Interviewer: The target is the TfoX N-terminal domain-containing protein from Verrucomicrobiota; the sequence may cover one domain of it.

Target sequence: MRDIPFGKTIKIHPLAWLWEPLEGDPSFMLRSMFGGKAAYLDGKLMLFFFKGEESEWRGMCVCTGHEHHESLIADFPALAPHPVLPKWLYLQEEHERFESVAEKIVALARRRDPRLGVIGKPRRKRGKGKRTAERSAPGRRTRRGRDL

Starting nanobody: DVQLVESGGGLVQPGGSLRLSCAASGRTFSELIFGWFRQAPGKAREFVVAIDENDNTLDAVSLEGRFTISRDNAKNTVYLQINSLRPEDTAVYYCASASPSNAMRFIFTGGAAYWGQGTLVTVSS

Numbering is sequential along each chain. The structures and binding effects discussed here are predicted by computation, not measured.

In the template, Asp52 in CDR2 packs on the target's Phe34 and its side chain hydrogen-bonds to that residue's backbone. Pro100 in CDR3 lightly touches the target's Phe34 and Gly35. Suppose aspartate 52 to glutamate and proline 100 to aspartate were present. Would this binder be predicted to become a poorer binder of the target?

Designer: Yes, a poorer one, so the template stays. Glu52 keeps the hydrogen bond and adds contact with the target's Met33, but Asp100 touches nothing steadily. The pose shifts, and Met104 leaves the target's Phe48 while Ile107 leaves Val84. Perhaps a charge at 100 suits this nonpolar surroundings less well than proline, though the pair can't be separated.

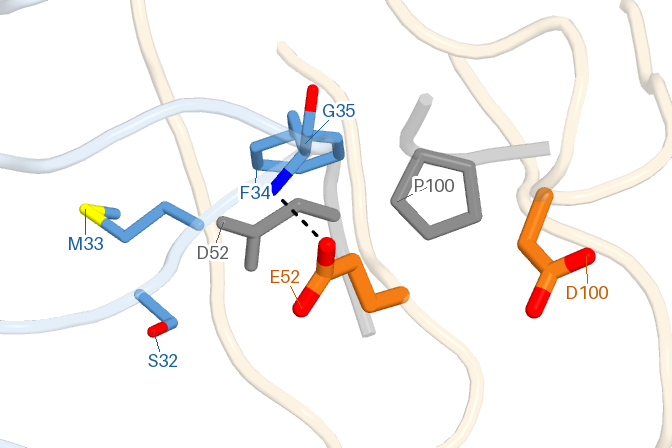
Aspartate 52 to glutamate and proline 100 to aspartate, with the target's Ser32, Met33, Phe34 and Gly35; old side chains are gray, new ones orange and target residues blue. Here and below, any dashes link polar atoms that lie close in one sampled model; the text counts only contacts that most of the models share.

Interviewer: Next, two CDR3 mutations: asparagine 102 to tyrosine and phenylalanine 108 to leucine. Asn102 only grazes the target's Glu53, while Phe108 packs on its Trp57, His82 and Pro83. Had the designers chosen this pair, would the model expect the binder to hold the target more firmly?

Designer: No, about as firmly as before, and the template is unchanged. Tyr102 now packs on the target's Glu53 and Glu54. Leu108 keeps Trp57 and Pro83 but trades His82 for Val84, and Arg105 and Thr109 both lose Trp57. The larger side chain at 102 may offset the lost aromatic ring at 108.

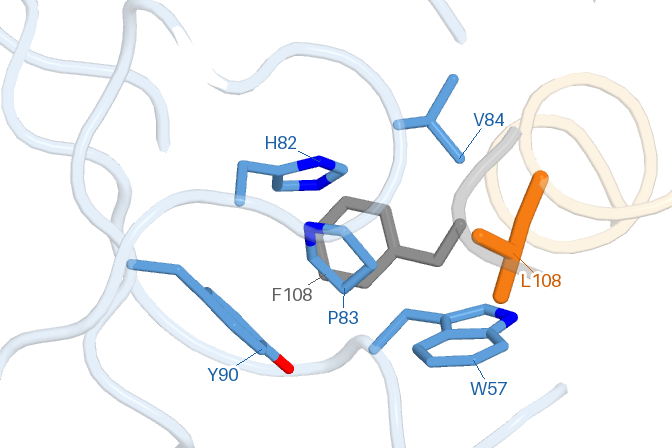
Phenylalanine 108 to leucine, with the target's Trp57, His82, Pro83, Val84 and Tyr90.

Interviewer: Back to Asp52, with its contact and hydrogen bond at the target's Phe34, and to Ser101 in CDR3, which brushes Lys51, Gly52 and Glu53 of the target. True or false: aspartate 52 to glycine with serine 101 to glycine makes the binder a weaker binder, by prediction.

Designer: False; predicted binding barely shifts, and the template stays. Gly52 has no side chain to make the old hydrogen bond, and Asn56 loses its bond to the backbone of the target's Ser32. The binder's Glu53, however, gains hydrogen bonds to the backbone of the target's Phe34 and Gly35, which probably compensates.

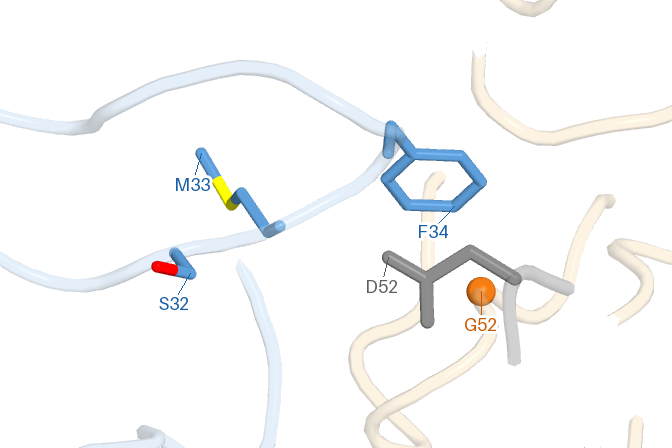
Aspartate 52 to glycine, with the target's Ser32, Met33 and Phe34.

Interviewer: The same Asp52 now changes alongside Phe108, which sits against the target's Trp57, His82 and Pro83. Suppose aspartate 52 to isoleucine and phenylalanine 108 to isoleucine were present. Is a poorer binder predicted?

Designer: Yes, a much poorer one; the template holds. The model settles on no reliable arrangement, so there are no new contacts to interpret. Isoleucine can't replace aspartate's side-chain hydrogen bond or phenylalanine's aromatic ring, and either loss could contribute.

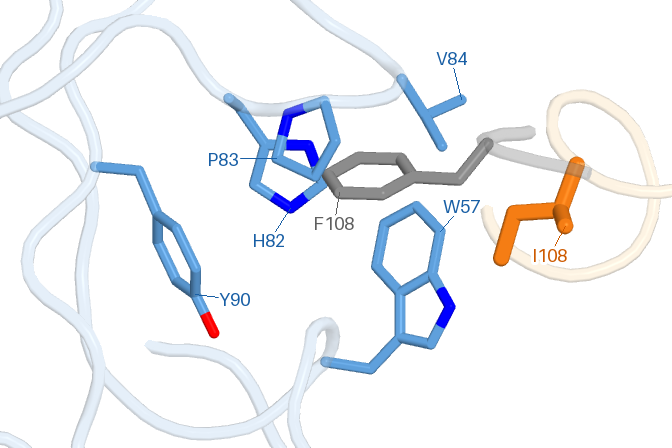
Phenylalanine 108 to isoleucine, with the target's Trp57, His82, Pro83, Val84 and Tyr90.

Interviewer: Arg105 in CDR3 forms a salt bridge with the target's Glu54 and packs on its Trp57. Had the designers chosen arginine 105 to lysine with aspartate 52 to tyrosine, replacing the residue bonded to Phe34's backbone, would a firmer hold be expected?

Designer: No, a far less firm one, and neither mutation is kept. Again the predicted pose is too uncertain to read contacts from. Lysine retains the positive charge, so the bulky, uncharged tyrosine may be the greater problem, but nothing here isolates it.

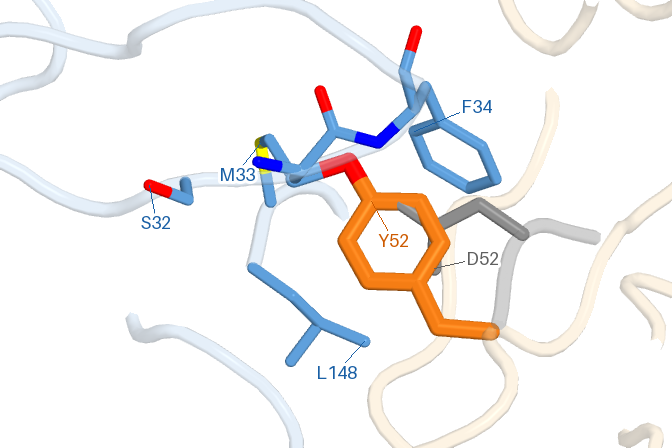
Aspartate 52 to tyrosine, with the target's Ser32, Met33, Phe34 and Leu148.

Interviewer: Leu58 in CDR2 packs on the target's Phe34, Leu85, Trp88 and Leu148. Arg105 still has its salt bridge to Glu54 and its contact with Trp57. True or false: leucine 58 to isoleucine with arginine 105 to alanine makes a weaker binder, according to the model.

Designer: True, it becomes weaker, and the template remains. Ile58 keeps Phe34 and Leu85 but loses Trp88 and Leu148. Ala105 merely grazes Trp57, and Phe108 comes away from Pro83 as the pose moves. Losing the charge that paired with Glu54 is a likely cost, alongside the reduced packing at 58.

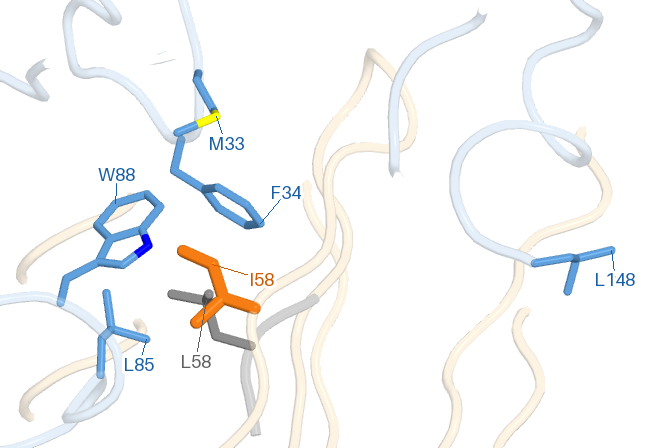
Leucine 58 to isoleucine, with the target's Met33, Phe34, Leu85, Trp88 and Leu148.

Interviewer: The next candidate pairs aspartate 52 to glycine with arginine 105 to leucine. That touches the Phe34 hydrogen bond again, and the Glu54 salt bridge too. Suppose both were present. Would a poorer binder be predicted?

Designer: Yes, a poorer one, so the template doesn't change. Leu105 packs on the target's Glu54 but can't form a salt bridge with it. Glu53 gains a hydrogen bond to Gly35's backbone, while Asn56 loses Ser32's and Phe108 loses Pro83. Glycine 52 came out about even beside a different partner, which hints that losing arginine's charge matters here.

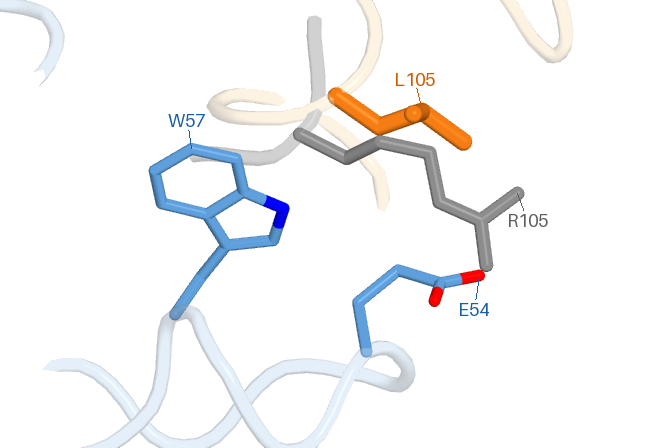
Arginine 105 to leucine, with the target's Glu54 and Trp57.

Interviewer: Ile107 in CDR3 packs on the target's Phe34 and Val84. Had the designers chosen isoleucine 107 to leucine together with aspartate 52 to asparagine, would the binder be expected to hold on more firmly?

Designer: No, much less firmly, and the template stands. No dependable pose emerges. Both replacements are close in size to the originals, but asparagine lacks aspartate's negative charge, which may matter; the contacts can't settle it.

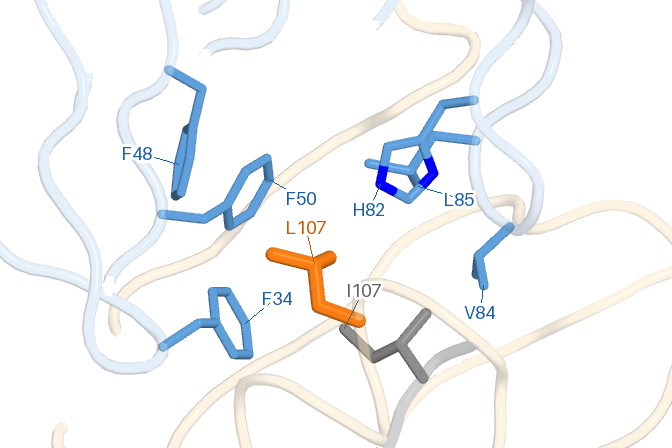
Isoleucine 107 to leucine, with the target's Phe34, Phe48, Phe50, His82, Val84 and Leu85.

Interviewer: Now three mutations: aspartate 52 to glutamine, aspartate 59 to tryptophan and phenylalanine 108 to tyrosine. Asp52 bonds to Phe34's backbone, Asp59 in CDR2 barely reaches the target's Leu85 and Leu148, and Phe108 lies on Trp57, His82 and Pro83. True or false: they make a weaker binder, by prediction.

Designer: True, it becomes far weaker, and all three are dropped. With no trustworthy pose, the contacts offer no explanation. Two negative charges disappear and a polar hydroxyl arrives at 108, but the blame can't be divided.

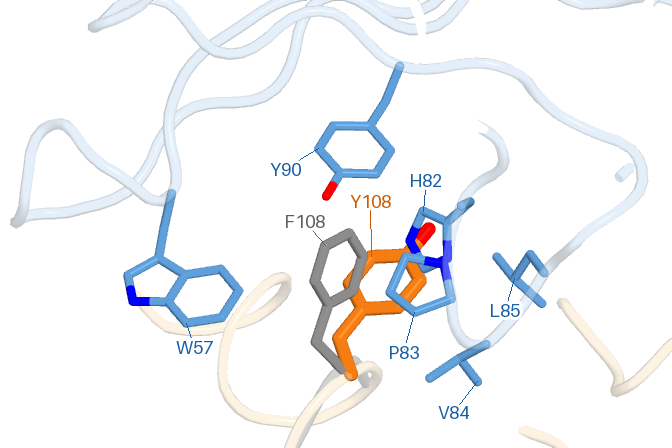
Phenylalanine 108 to tyrosine, the variant laid onto the earlier design's pose, with the target's Trp57, His82, Pro83, Val84, Leu85 and Tyr90.

Interviewer: Two other CDR2 positions: Asn54 lightly touches the target's Ser32, and Thr57 its Phe34 and Leu148. Suppose asparagine 54 to histidine and threonine 57 to tyrosine were present. Would the model call this a poorer binder?

Designer: No, a better one, and both mutations enter the template. His54 packs on Ser32, and its backbone hydrogen-bonds to the target's Arg123. Tyr57 packs on Lys121 and Arg124. Nearby, Glu53's backbone bonds to Arg126, and Asp55 packs on Arg124 and Arg126. The larger aromatic side chains probably give this basic stretch more surface to rest on.

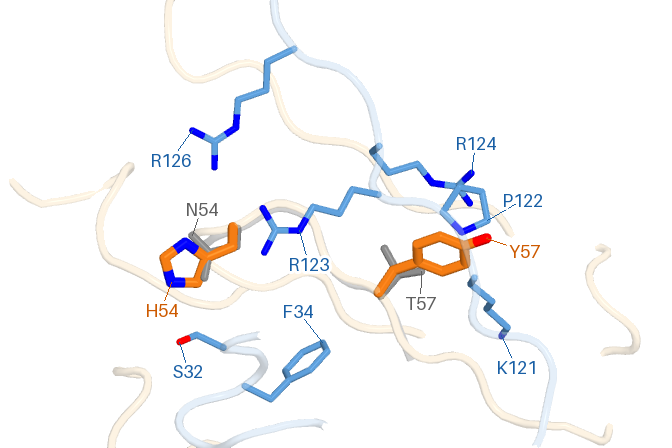
Threonine 57 to tyrosine and asparagine 54 to histidine, with the target's Ser32, Phe34, Lys121, Pro122, Arg123, Arg124 and Arg126.

Interviewer: In this template, Asp55 in CDR2 has a salt bridge with the target's Arg126 and a backbone-to-backbone hydrogen bond with Arg124. Phe108 packs on Trp57, His82, Pro83 and Tyr90. Had the designers chosen aspartate 55 to glycine and phenylalanine 108 to tryptophan, would a firmer hold be predicted?

Designer: Yes, more firmly, and both are carried forward. Gly55 gives up the salt bridge but keeps the backbone bond. Trp108 retains every contact of Phe108 and adds the target's Phe50. The larger aromatic surface may outweigh the lost charge pair, though the two mutations were never tested apart.

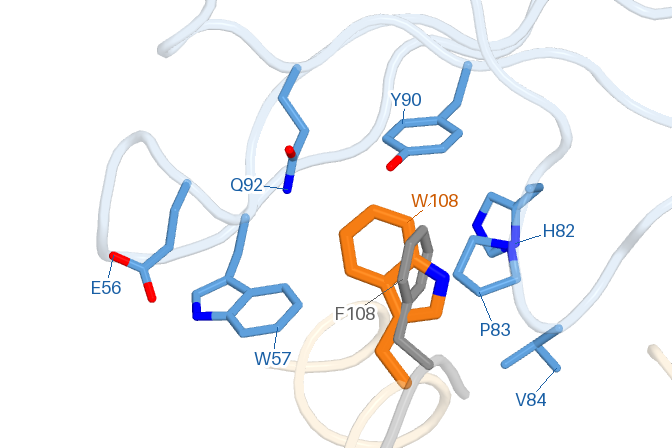
Phenylalanine 108 to tryptophan, with the target's Glu56, Trp57, His82, Pro83, Val84, Tyr90 and Gln92.

Interviewer: Ala50 in CDR2 packs on the target's Phe34, and Asp59 now has a salt bridge with Lys121. True or false: alanine 50 to methionine with aspartate 59 to tryptophan makes a weaker binder, by prediction.

Designer: True, it becomes weaker, so the template is retained. Met50 still packs on Phe34, but Trp59 turns to the target's Asp147. As the pose shifts, Gly55 loses its bond with Arg124, Asn56 its bond to Arg123, and Tyr57 its contact with Lys121. Removing the negative charge opposite Lys121 is a plausible cause.

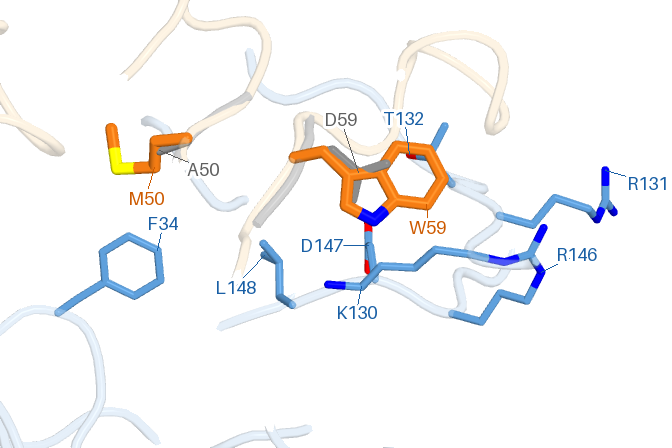
Aspartate 59 to tryptophan and alanine 50 to methionine, the old binder laid onto the new pose, with the target's Phe34, Lys130, Arg131, Thr132, Arg146, Asp147 and Leu148.

Interviewer: Consider alanine 50 to tyrosine, histidine 54 to glutamine and proline 100 to glutamine. Ala50 rests on Phe34, His54 on Ser32 and Arg123, and Pro100 just grazes Phe34 and Gly35. Suppose all three were present. Is a poorer binder predicted?

Designer: Yes, a much poorer one, and none is kept. Tyr50 packs on the target's Phe34 and Val84, Gln54 hydrogen-bonds to Arg123 but leaves Ser32, and Gln100 has no steady contact. Val61 also loses Pro86. These modest changes don't explain so large a predicted drop.

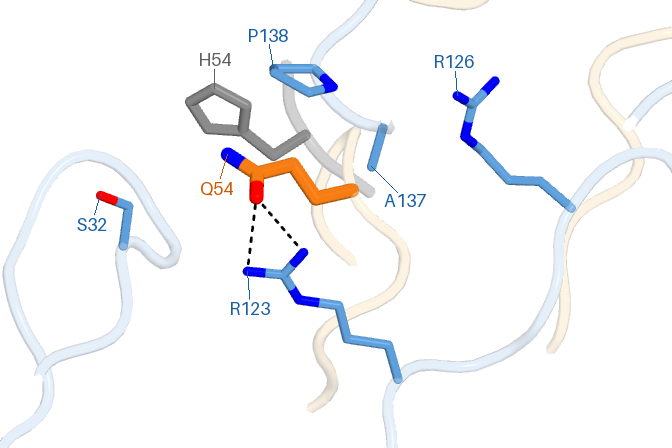
Histidine 54 to glutamine, with the target's Ser32, Arg123, Arg126, Ala137 and Pro138.

Interviewer: Asn56 in CDR2 hydrogen-bonds to the backbone of the target's Ser32 and to Arg123, and packs on Met33 and Arg123. Ile107 packs on Phe34 and Val84. Had the designers chosen asparagine 56 to serine and isoleucine 107 to phenylalanine, would the model expect a firmer hold?

Designer: No, a less firm one, and the template is untouched. Ser56 keeps only Met33, losing both hydrogen bonds. Phe107 touches the same two residues as before, and Met104 gains Trp57. Serine's shorter side chain is the likelier weakness, though the pair wasn't split.

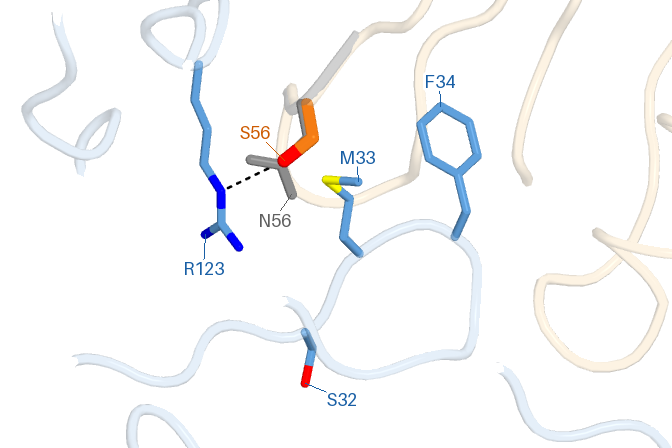
Asparagine 56 to serine, the old binder laid onto the new pose, with the target's Ser32, Met33, Phe34 and Arg123.

Interviewer: The next pair is aspartate 52 to tyrosine and asparagine 56 to tyrosine. It replaces the side chains bonded to the backbones of Phe34 and Ser32, and Asn56's bond to Arg123 as well. True or false: the model predicts a weaker binder.

Designer: True, a far weaker one, and the template stays. No convincing pose is found, so new contacts can't be described. Two bulky rings in place of two small polar side chains may simply be too large here.

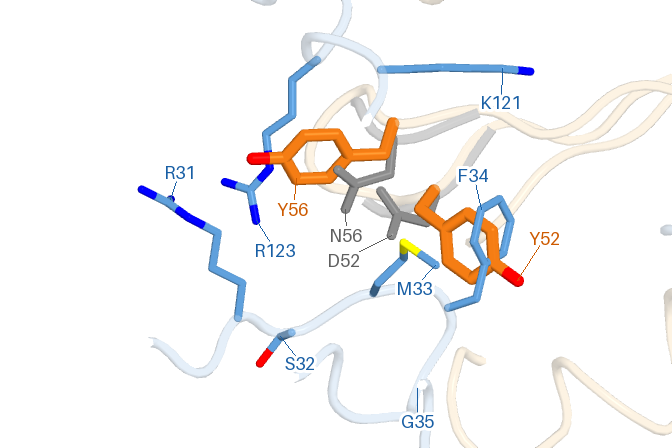
Asparagine 56 to tyrosine and aspartate 52 to tyrosine, the variant laid onto the earlier design's pose, with the target's Arg31, Ser32, Met33, Phe34, Gly35, Lys121 and Arg123.

Interviewer: Three CDR3 mutations: asparagine 102 to histidine, glycine 111 to glutamate and alanine 112 to arginine. Asn102 grazes the target's Glu53; the other two have no steady contact. Suppose they were present. Would a poorer binder be predicted?

Designer: No, a better one, and all three join the template. His102 packs on Glu53, and Arg112 forms salt bridges with the target's Glu53 and Glu54. Glu111 still touches nothing steadily. The positive charge facing two acidic residues probably helps, but the three came together.

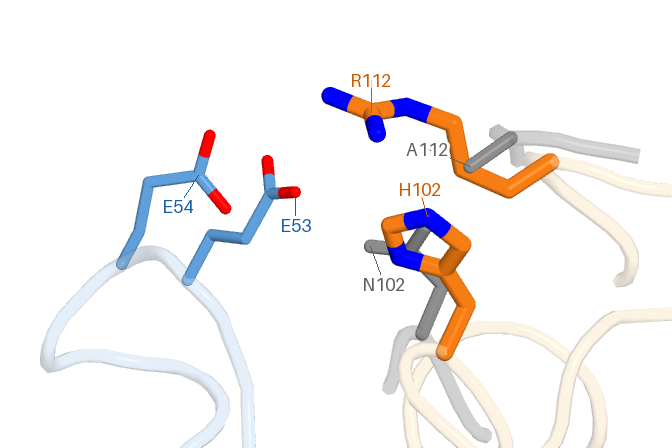
Alanine 112 to arginine and asparagine 102 to histidine, with the target's Glu53 and Glu54.

Interviewer: Which design stands best overall?

Designer: That one, predicted to bind far better than the starting nanobody. It carries His54, Gly55, Tyr57, His102, Trp108, Glu111 and Arg112.

Best design: DVQLVESGGGLVQPGGSLRLSCAASGRTFSELIFGWFRQAPGKAREFVVAIDEHGNYLDAVSLEGRFTISRDNAKNTVYLQINSLRPEDTAVYYCASASPSHAMRFIWTGERAYWGQGTLVTVSS

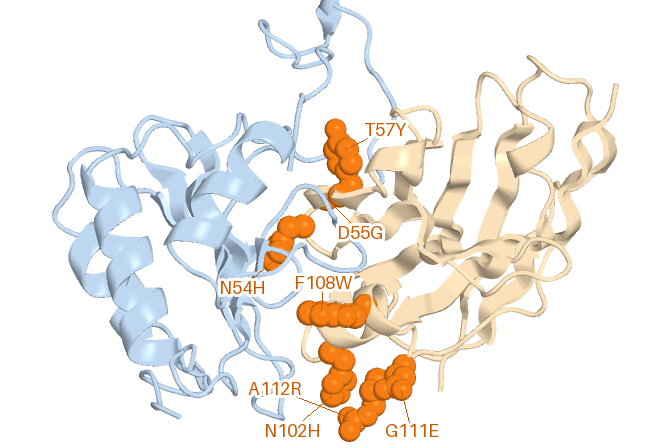
The whole final complex, target pale blue and binder pale orange, with side chains that differ from the start as orange spheres.

Interviewer: So what does this target want from a binder?

Designer: The predictions favor matching each patch. Around the target's Phe34, they favor Ala50, Leu58 and Ile107 for packing, with Asp52 bonding to the backbone. No replacement at 52 improved the prediction; glycine came closest, while isoleucine, tyrosine, asparagine and glutamine all appeared in much poorer candidates, always with partners.

Asn56 suits the polar spot by Ser32 and Arg123. Along the basic stretch from Lys121 to Arg126, His54 and Tyr57 offer surface and Asp59 offers charge, while glycine is tolerated at 55.

Against Trp57, His82, Pro83 and Tyr90, a large aromatic at 108 is favored, tryptophan above all; isoleucine and tyrosine appeared only in much poorer candidates. Facing the acidic Glu53 and Glu54, arginine is favored at 105 and 112.

What to avoid is bulk at 50, 52 or 56, and loss of charge at 59 or 105. Since every candidate combined mutations, these remain leanings, not proven rules for single positions.